# Side-chain review of a minibinder for NADPH-dependent 7-cyano-7-deazaguanine reductase

The binder covered a mixed surface on NADPH-dependent 7-cyano-7-deazaguanine reductase: strands with exposed hydrophobic side chains, a helical stretch bearing basic and aromatic groups, and polar loops. Two helices of the 75-residue minibinder supplied most of the contacts. All complexes were computer models, and the binding outcomes drawn from them were predicted, not measured.

Target sequence: MKKDLLELFDNSFPDRDYTIEIVNAEFTSVCPKTGLPDFGTITIRYVPDKSCIELKSLKYYFLEFRNAGIFYENITNRILDDLVTLLQPRSLSVITEWRARGGITETVSVNYSQTL

Starting binder: SARARREKIILAEFEEIMRAALAAVAEQEPELYEEYKRIWEEWLENDRRFFEEDGAQADREEAEERRFGGGRHHQ

The predicted pose of the binder on its target:
């Protein structure tokens, strides 16, 4: 499974809330309908609880989507689910922004919060 | 190694996908051909650099473990 590639390290500052933002501007996957690649930017924003994402492993995780024929909405939600399951963060959002095709662009945003 | 094998697979799959995409875009959406070609050249090169640096880091960490009894640097 793609999430098996993800590695974590300990959050050294668990007594305060701080936000980590990670941007991958070179994200691509295959459109399941056309077979052509879609190009996008993924932004991960999260407040860690016990663990933080190790960035090199996250790069490998994103690369596993390159040959996957998955709709934008499903990619975004799957990444949220994988990261939430692994990190158990206080909050996390995944935002994907996709390049225009035929003059139409799409942004998908999904959020998780541990407590309310 | 498992990491080196994974790198080869990732690069080969991306090259295949982009080659097919360039052919399709040239036929279906020729105005996007130059943009796809630029993405192909740039991102493939970025991947090669990433894998090269990742391999060098792993080699360096192995050498440090031999010298310092398993000490490591984490970031």
């Amino acid at each position: 499974m793609k999430k098996d590639l993800l590695e974590l390290f300990d959050n050294s500052f668990p007594d305060r809330d701080y936000t980590i933002e990670i941007v991958n501007a070179e994200f691509t996957s295959v459109c399941p309908k056309t077979g052509l690649p879609d190009f996008g930017t993924i932004t991960i924003r999260y407040v860690p609880d016990k663990s933080c994402i190790e960035l090199k492993s996250l790069k490998y995780y994103f690369l596993e989507f390159r040959n996957a024929g998955i709709f934008y909405e499903n990619i975004t939600n799957r990444i949220l689910d994988d990261l939430v399951t692994l990190l158990q963060p206080r909050s996390l959002s995944v935002i994907t922004e996709w390049r225009a095709r035929g003059g139409i662009t799409e942004t998908v945003s999904v959020n998780y919060s541990q407590t309310l | 190694s498992a990491r080196a094998r994974r790198e080869k697979i990732i690069l080969a799959e991306f090259e295949e996908i982009m080659r097919a995409a360039l052919a399709a875009v040239a036929e279906q959406e020729p105005e996007l051909y130059e943009e796809y070609k630029r993405i192909w050249e740039e991102w493939l090169e970025n991947d090669r650099r990433f894998f090269e640096e990742d391999g060098a880091q792993a080699d360096r960490e192995e050498a440090e473990e031999r010298r310092f009894g398993g000490g490591r640097h984490h970031q």

Each design was made from and compared with the parent sequence, the best binder up to that point. Swaps were carried forward only where stated.

## 1. p.Trp43Arg and p.His74Met

This design combined p.Trp43Arg and p.His74Met. Predicted affinity for the target: maintained. Binder Trp43 had rested against target Glu26, Phe27, Thr28 and Phe39. Arginine still reached Phe39 and hydrogen-bonded to Thr28 and the backbone of Glu26 and Phe27, perhaps offsetting the lost ring. Binder position 74 made little contact in either form.

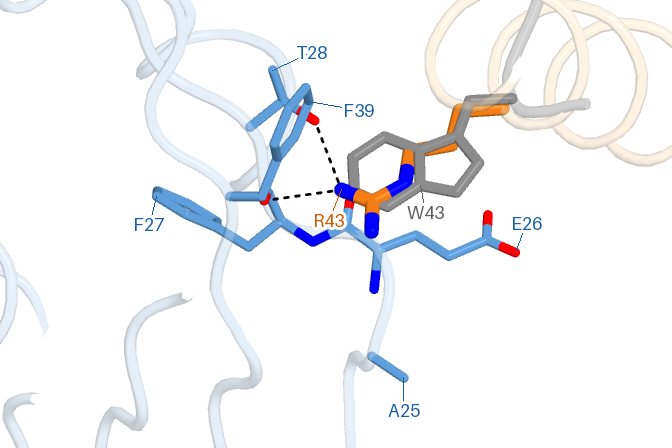
The p.Trp43Arg swap, old side chain gray and new orange, with target Glu26, Phe27, Thr28 and Phe39 in blue. Only one of the repeated predictions is pictured each time, with dashes for its possible hydrogen bonds; only those that persist from model to model count as bonds in the text.

## 2. p.Glu35Gly and p.Asp54Pro

With p.Glu35Gly and p.Asp54Pro, predicted binding weakened. Binder Glu35 had formed a salt bridge with target Arg99, while binder Asp54 had paired with target Lys56 and hydrogen-bonded to Tyr60. The variant could not be placed reliably. Both swaps removed a charge and put a helix-disrupting residue in the second helix, so either could have been responsible.

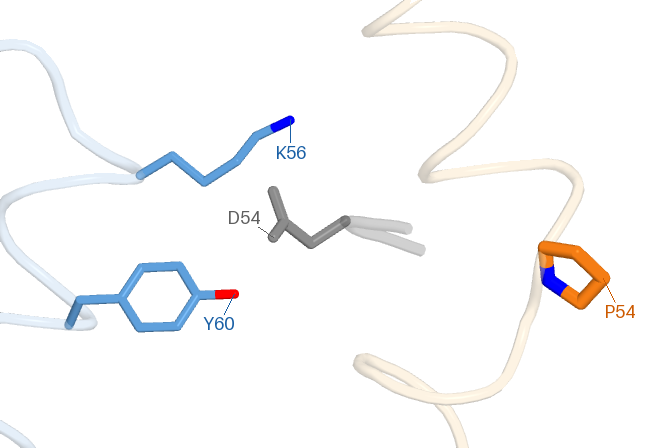
The p.Asp54Pro swap, overlaid on the parent pose, near target Lys56 and Tyr60.

## 3. p.Phe50Leu

Computed affinity following p.Phe50Leu turned out lower. Binder Phe50 had lain against target Lys59 and Tyr60. No dependable arrangement emerged for the variant, but the smaller leucine probably could not replace the ring's broad, flat contact.

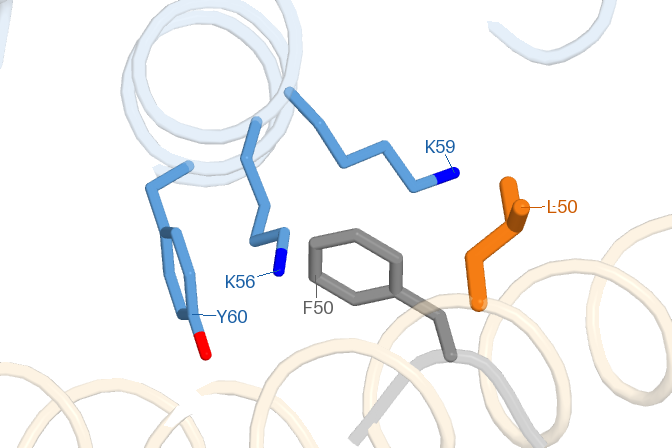
The p.Phe50Leu swap, overlaid on the parent pose, near target Lys56, Lys59 and Tyr60.

## 4. p.Asp47Leu

Introducing p.Asp47Leu into the binder left its predicted affinity about unchanged. Binder Asp47 had formed salt bridges with target Lys59 and Arg66 while sitting near the like-charged Glu26. Leucine touched target Leu63 instead. That contact and relief from repulsion may have balanced the lost bridges.

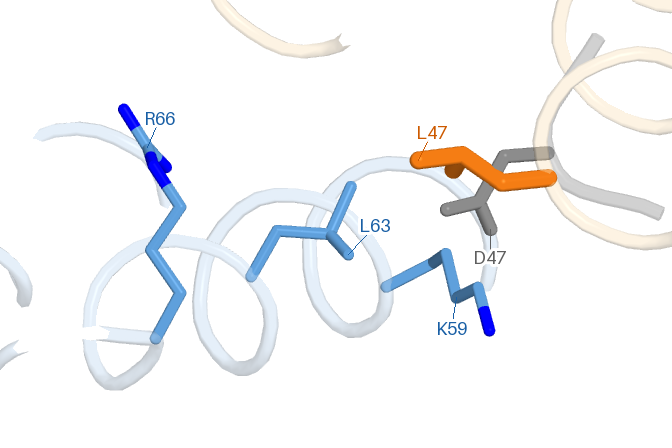
The p.Asp47Leu swap beside target Lys59, Leu63 and Arg66.

## 5. p.Asn46His

This design carried p.Asn46His. Predicted affinity for the target: worsened. Binder Asn46 had nestled against target Glu26 and hydrogen-bonded to it. The variant's placement was uncertain, though a rigid imidazole plausibly failed to match the small amide's geometry.

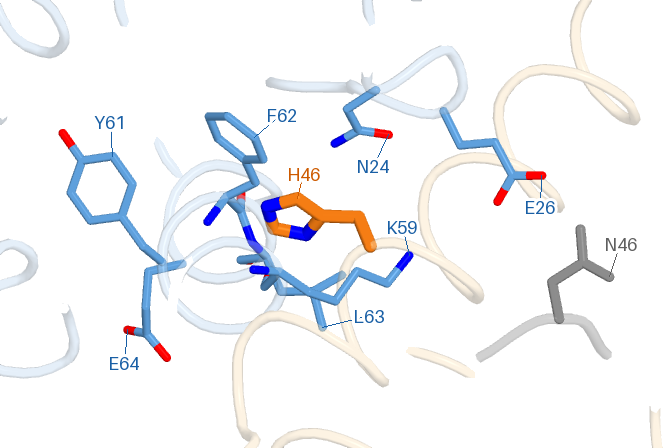
The p.Asn46His swap, overlaid on the parent pose, with target residues including Glu26 and Lys59.

## 6. p.Asp47Gln

With p.Asp47Gln, modelled binding held steady. The binder exchanged its salt bridges to target Lys59 and Arg66 for hydrogen bonds to Glu26 and Lys59. A neutral amide can partner both acidic and basic groups, which apparently served about as well as a charge.

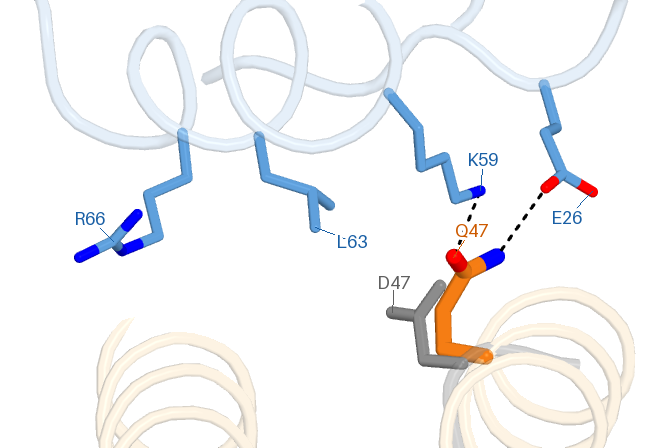
The p.Asp47Gln swap among target Glu26, Lys59, Leu63 and Arg66.

## 7. p.Tyr36Trp

Predicted affinity following p.Tyr36Trp was essentially unchanged. Binder Tyr36 had covered target Pro37 and Phe39 and hydrogen-bonded to Arg101. Tryptophan kept the nonpolar contacts and added target Leu36 but lost the bond, seemingly an even trade.

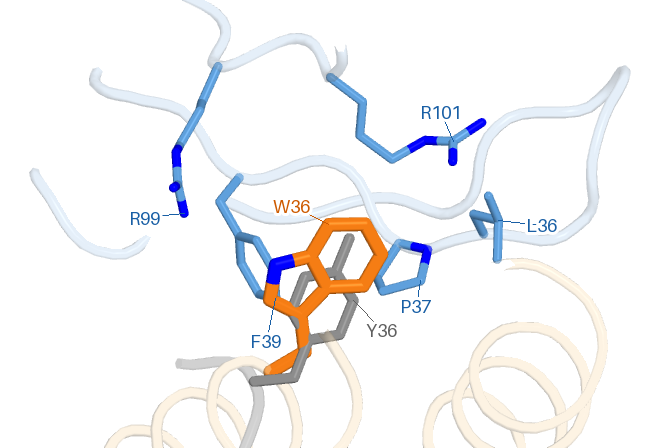
The p.Tyr36Trp swap with target Leu36, Pro37, Phe39 and Arg101.

## 8. p.Ile17Glu and p.His74Arg

Introducing p.Ile17Glu and p.His74Arg left computed affinity much the same. Binder Ile17 had touched target Val30 and Asn67. Glutamate lost the former and added a hydrogen bond to the latter, suggesting tolerance for polarity. Arg74, in a binder loop, found no lasting partner.

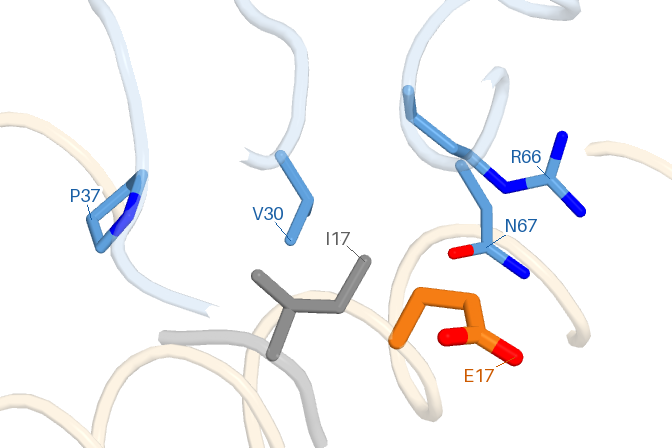
The p.Ile17Glu swap near target Val30, Arg66 and Asn67.

## 9. p.Asn46Phe

The swap here was p.Asn46Phe. Expected affinity for the target: worsened. Phenylalanine could not supply the hydrogen bond from binder Asn46 to target Glu26, and the complex was not modelled with confidence. As with histidine, a ring probably fitted poorly beside that carboxylate.

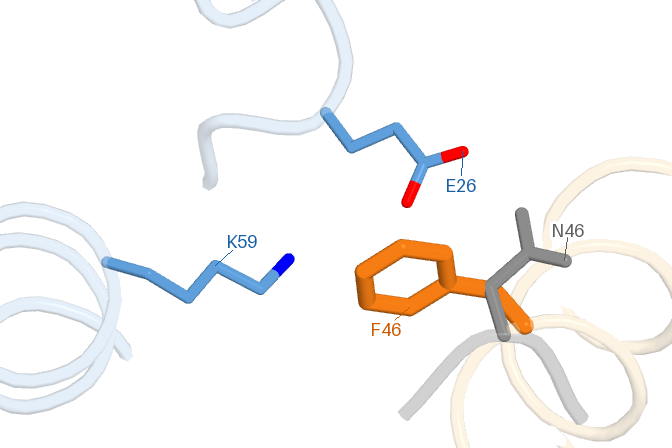
The p.Asn46Phe swap, overlaid on the parent pose, near target Glu26 and Lys59.

## 10. p.Trp43Ile

With p.Trp43Ile, predicted binding improved. Isoleucine retained contact with target Glu26, Thr28 and Phe39 but gave up Phe27. Binder Val25 now met target Pro37, and binder Gln28 bonded to the backbone of target Thr34, while binder Arg6 and Glu7 lost contacts. The compact hydrophobic side chain may have let the helices settle toward the strands. This design became the parent sequence.

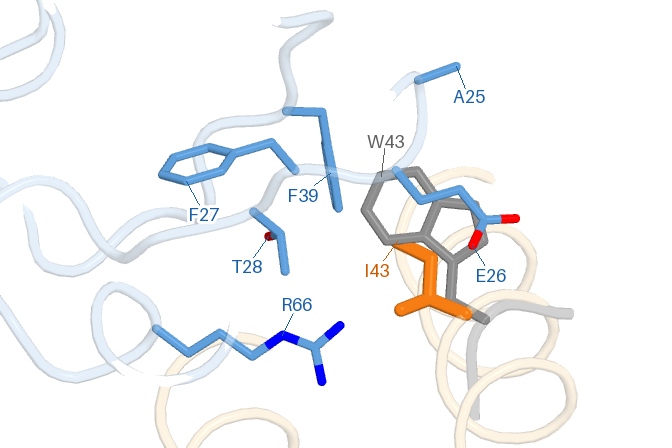
The p.Trp43Ile swap with target Glu26, Phe27, Thr28 and Phe39.

## 11. p.Val25Phe

Modelled affinity following p.Val25Phe came out lower. Binder Val25 had touched target Leu36 and Pro37, whereas phenylalanine reached only Leu36. Binder Gln28 lost its hold on target Thr34 and Leu36, and binder Trp40 left target Pro37, suggesting that the ring displaced its neighbours.

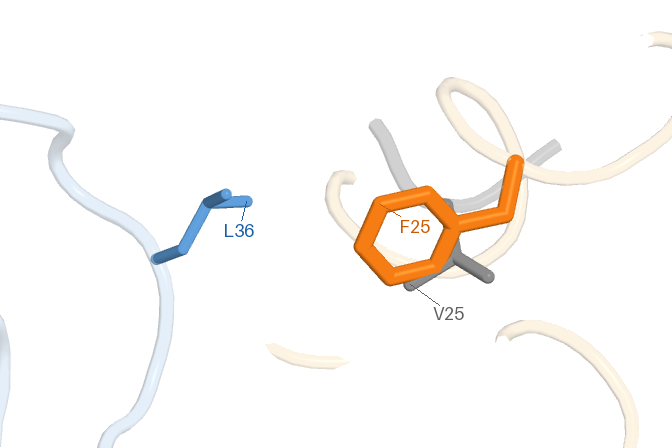
The p.Val25Phe swap beside target Leu36, with the old binder overlaid on the new pose.

## 12. p.Ala21Gln

Introducing p.Ala21Gln into the binder increased its predicted affinity. Alanine had only grazed target Val30, Gly35 and Pro37. Glutamine lay against Val30 and Pro37 and hydrogen-bonded to the backbone of target Arg66, so its length and polar tip probably made use of vacant space. The swap was carried forward.

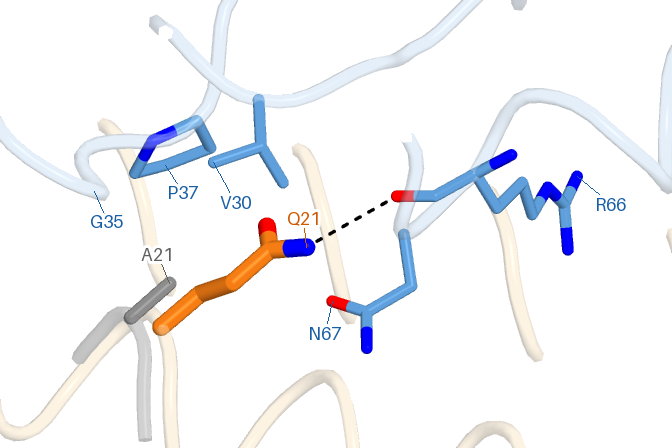
The p.Ala21Gln swap among target Val30, Pro37, Arg66 and Asn67.

## 13. p.Glu35Trp and p.Ile43Gln

This design paired p.Glu35Trp with p.Ile43Gln. Predicted affinity for the target: greatly worsened. Binder Trp35 leaned on target Phe39 and Arg99, replacing the salt bridge to Arg99. Binder Gln43 hydrogen-bonded to target Thr28 and Arg66 but lost isoleucine's contact with Phe39. Either loss may have mattered, and their effects could not be separated.

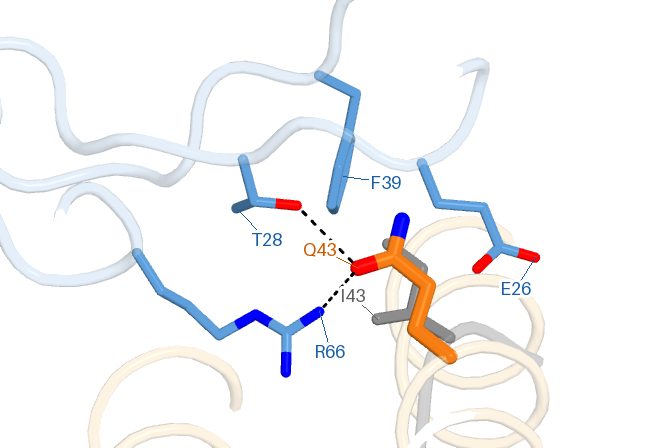
The p.Ile43Gln swap with target Glu26, Thr28, Phe39 and Arg66.

## 14. p.Glu7Asn and p.Phe51Leu

With p.Glu7Asn and p.Phe51Leu, computed binding improved greatly. Binder Glu7 had lacked a stable partner in the parent sequence, whereas asparagine hydrogen-bonded to target Tyr60. Binder Leu51 touched that tyrosine as phenylalanine had. The smaller pair may have fitted around it better, although these modest contact changes did not explain so large a gain. Both swaps were kept, with neither credited alone.

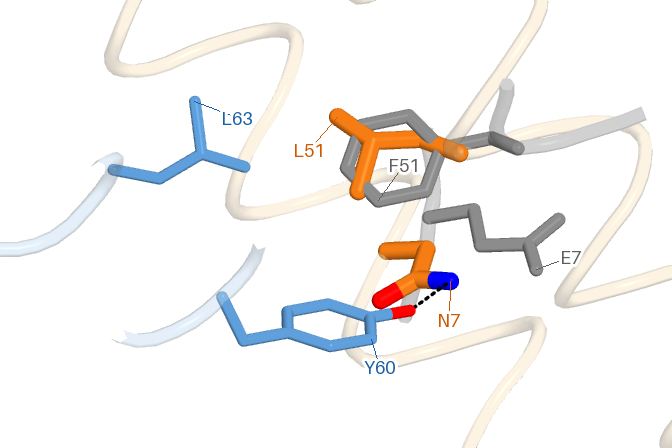
The p.Glu7Asn and p.Phe51Leu swaps near target Tyr60 and Leu63.

## 15. p.Phe14Gln and p.Val25Tyr

Predicted affinity following p.Phe14Gln and p.Val25Tyr turned out far lower. Binder Gln14 gained a hydrogen bond to target Arg66 but lost the hydrophobic contact with Leu63. Binder Tyr25 still touched target Leu36 and Pro37, yet the bond from binder Gln28 to target Thr34 disappeared, as in design 11. Crowding and lost nonpolar contact could both have contributed.

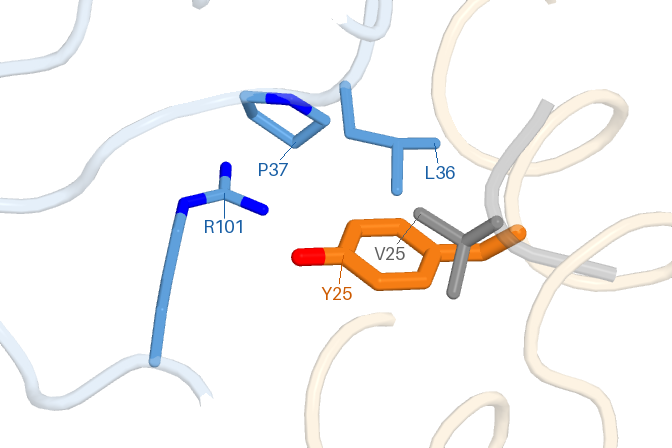
The p.Val25Tyr swap beside target Leu36, Pro37 and Arg101.

## 16. p.Phe14Met and p.Ala24Lys

Introducing p.Phe14Met and p.Ala24Lys increased the binder's expected affinity. Methionine preserved phenylalanine's contacts with target Leu63 and Arg66, and lysine rested on target Gly35, which alanine had only brushed. Binder Gln21 regained contacts with target Val30 and the Arg66 backbone that had lapsed in design 14. Methionine's flexibility or lysine's reach may have helped, and both swaps entered the parent sequence.

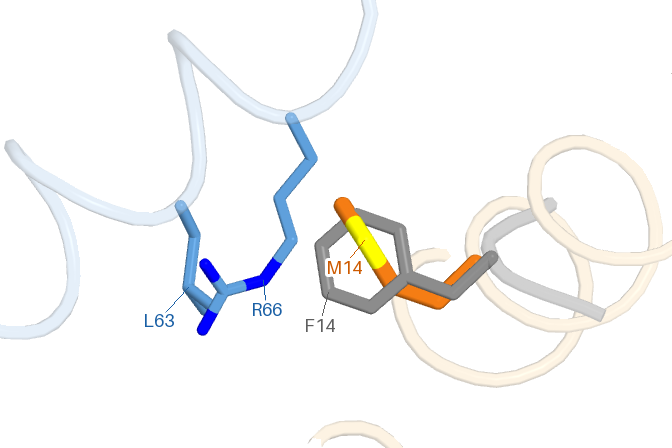
The p.Phe14Met swap beside target Leu63 and Arg66.

## 17. p.Arg6Leu

This design carried p.Arg6Leu. Predicted affinity for the target: maintained. Binder Arg6 had only skimmed target Tyr60 in the parent sequence, and leucine made no persistent contact, so the position appeared peripheral.

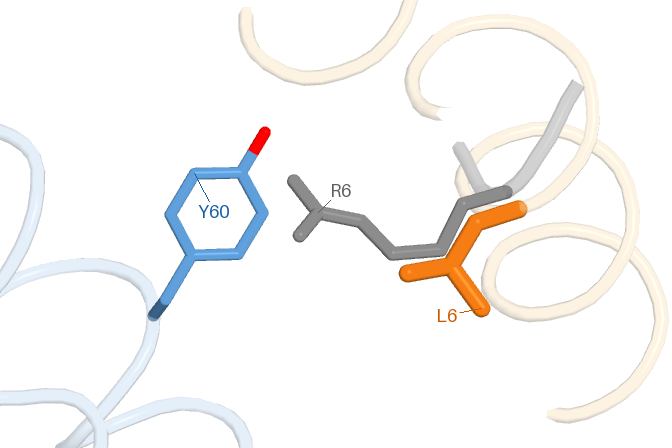
The p.Arg6Leu swap with target Tyr60.

## The resulting binder and the target's preferences

Design 16 was the best overall, with a confidently modelled interface and far better predicted binding than the start. It carried p.Glu7Asn, p.Phe14Met, p.Ala21Gln, p.Ala24Lys, p.Trp43Ile and p.Phe51Leu.

Final binder: SARARRNKIILAEMEEIMRAQLAKVAEQEPELYEEYKRIWEEILENDRRFLEEDGAQADREEAEERRFGGGRHHQ

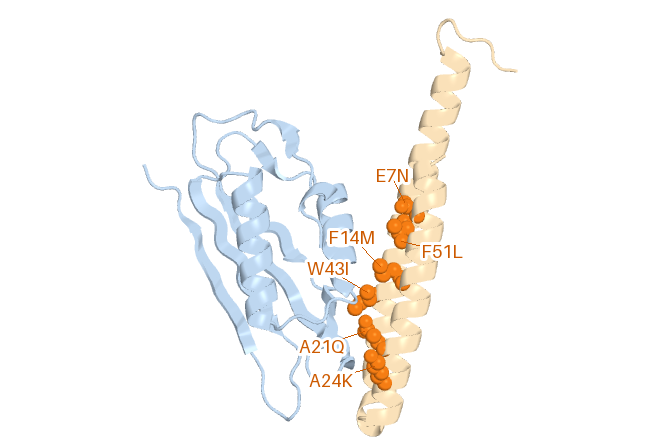
The whole final complex, target pale blue and binder pale orange, with side chains that differ from the start as orange spheres.

Over the target's strands, the predictions favored compact hydrophobic side chains: binder Ile43 against target Thr28 and Phe39, and binder Val25 against target Pro37. The aromatic binder residues Tyr36 and Trp40 covered the same patch. Extra length was rewarded at binder position 21, where glutamine reached a target backbone group.

Along the target's helical stretch, the predictions favored an aromatic ring at binder position 50 and Asn7 together with Leu51 around target Tyr60. They also favored binder Met14, against target Leu63, in combination with binder Lys24. The preferred designs kept a small amide at binder position 46 facing target Glu26, and acids at binder positions 35 and 54 facing target Arg99 and Lys56, although those acids were changed only in double swaps.

Binder positions 6, 17, 47 and 74 tolerated the changes tried, and position 36 accepted another aromatic. The predictions disfavored rings at binder positions 25 and 46, leucine at 50, and the pairing of glycine and proline in the second helix. The largest predicted losses came from double swaps that put glutamine in place of a hydrophobic residue at binder position 14 or 43 while adding a bulky ring elsewhere.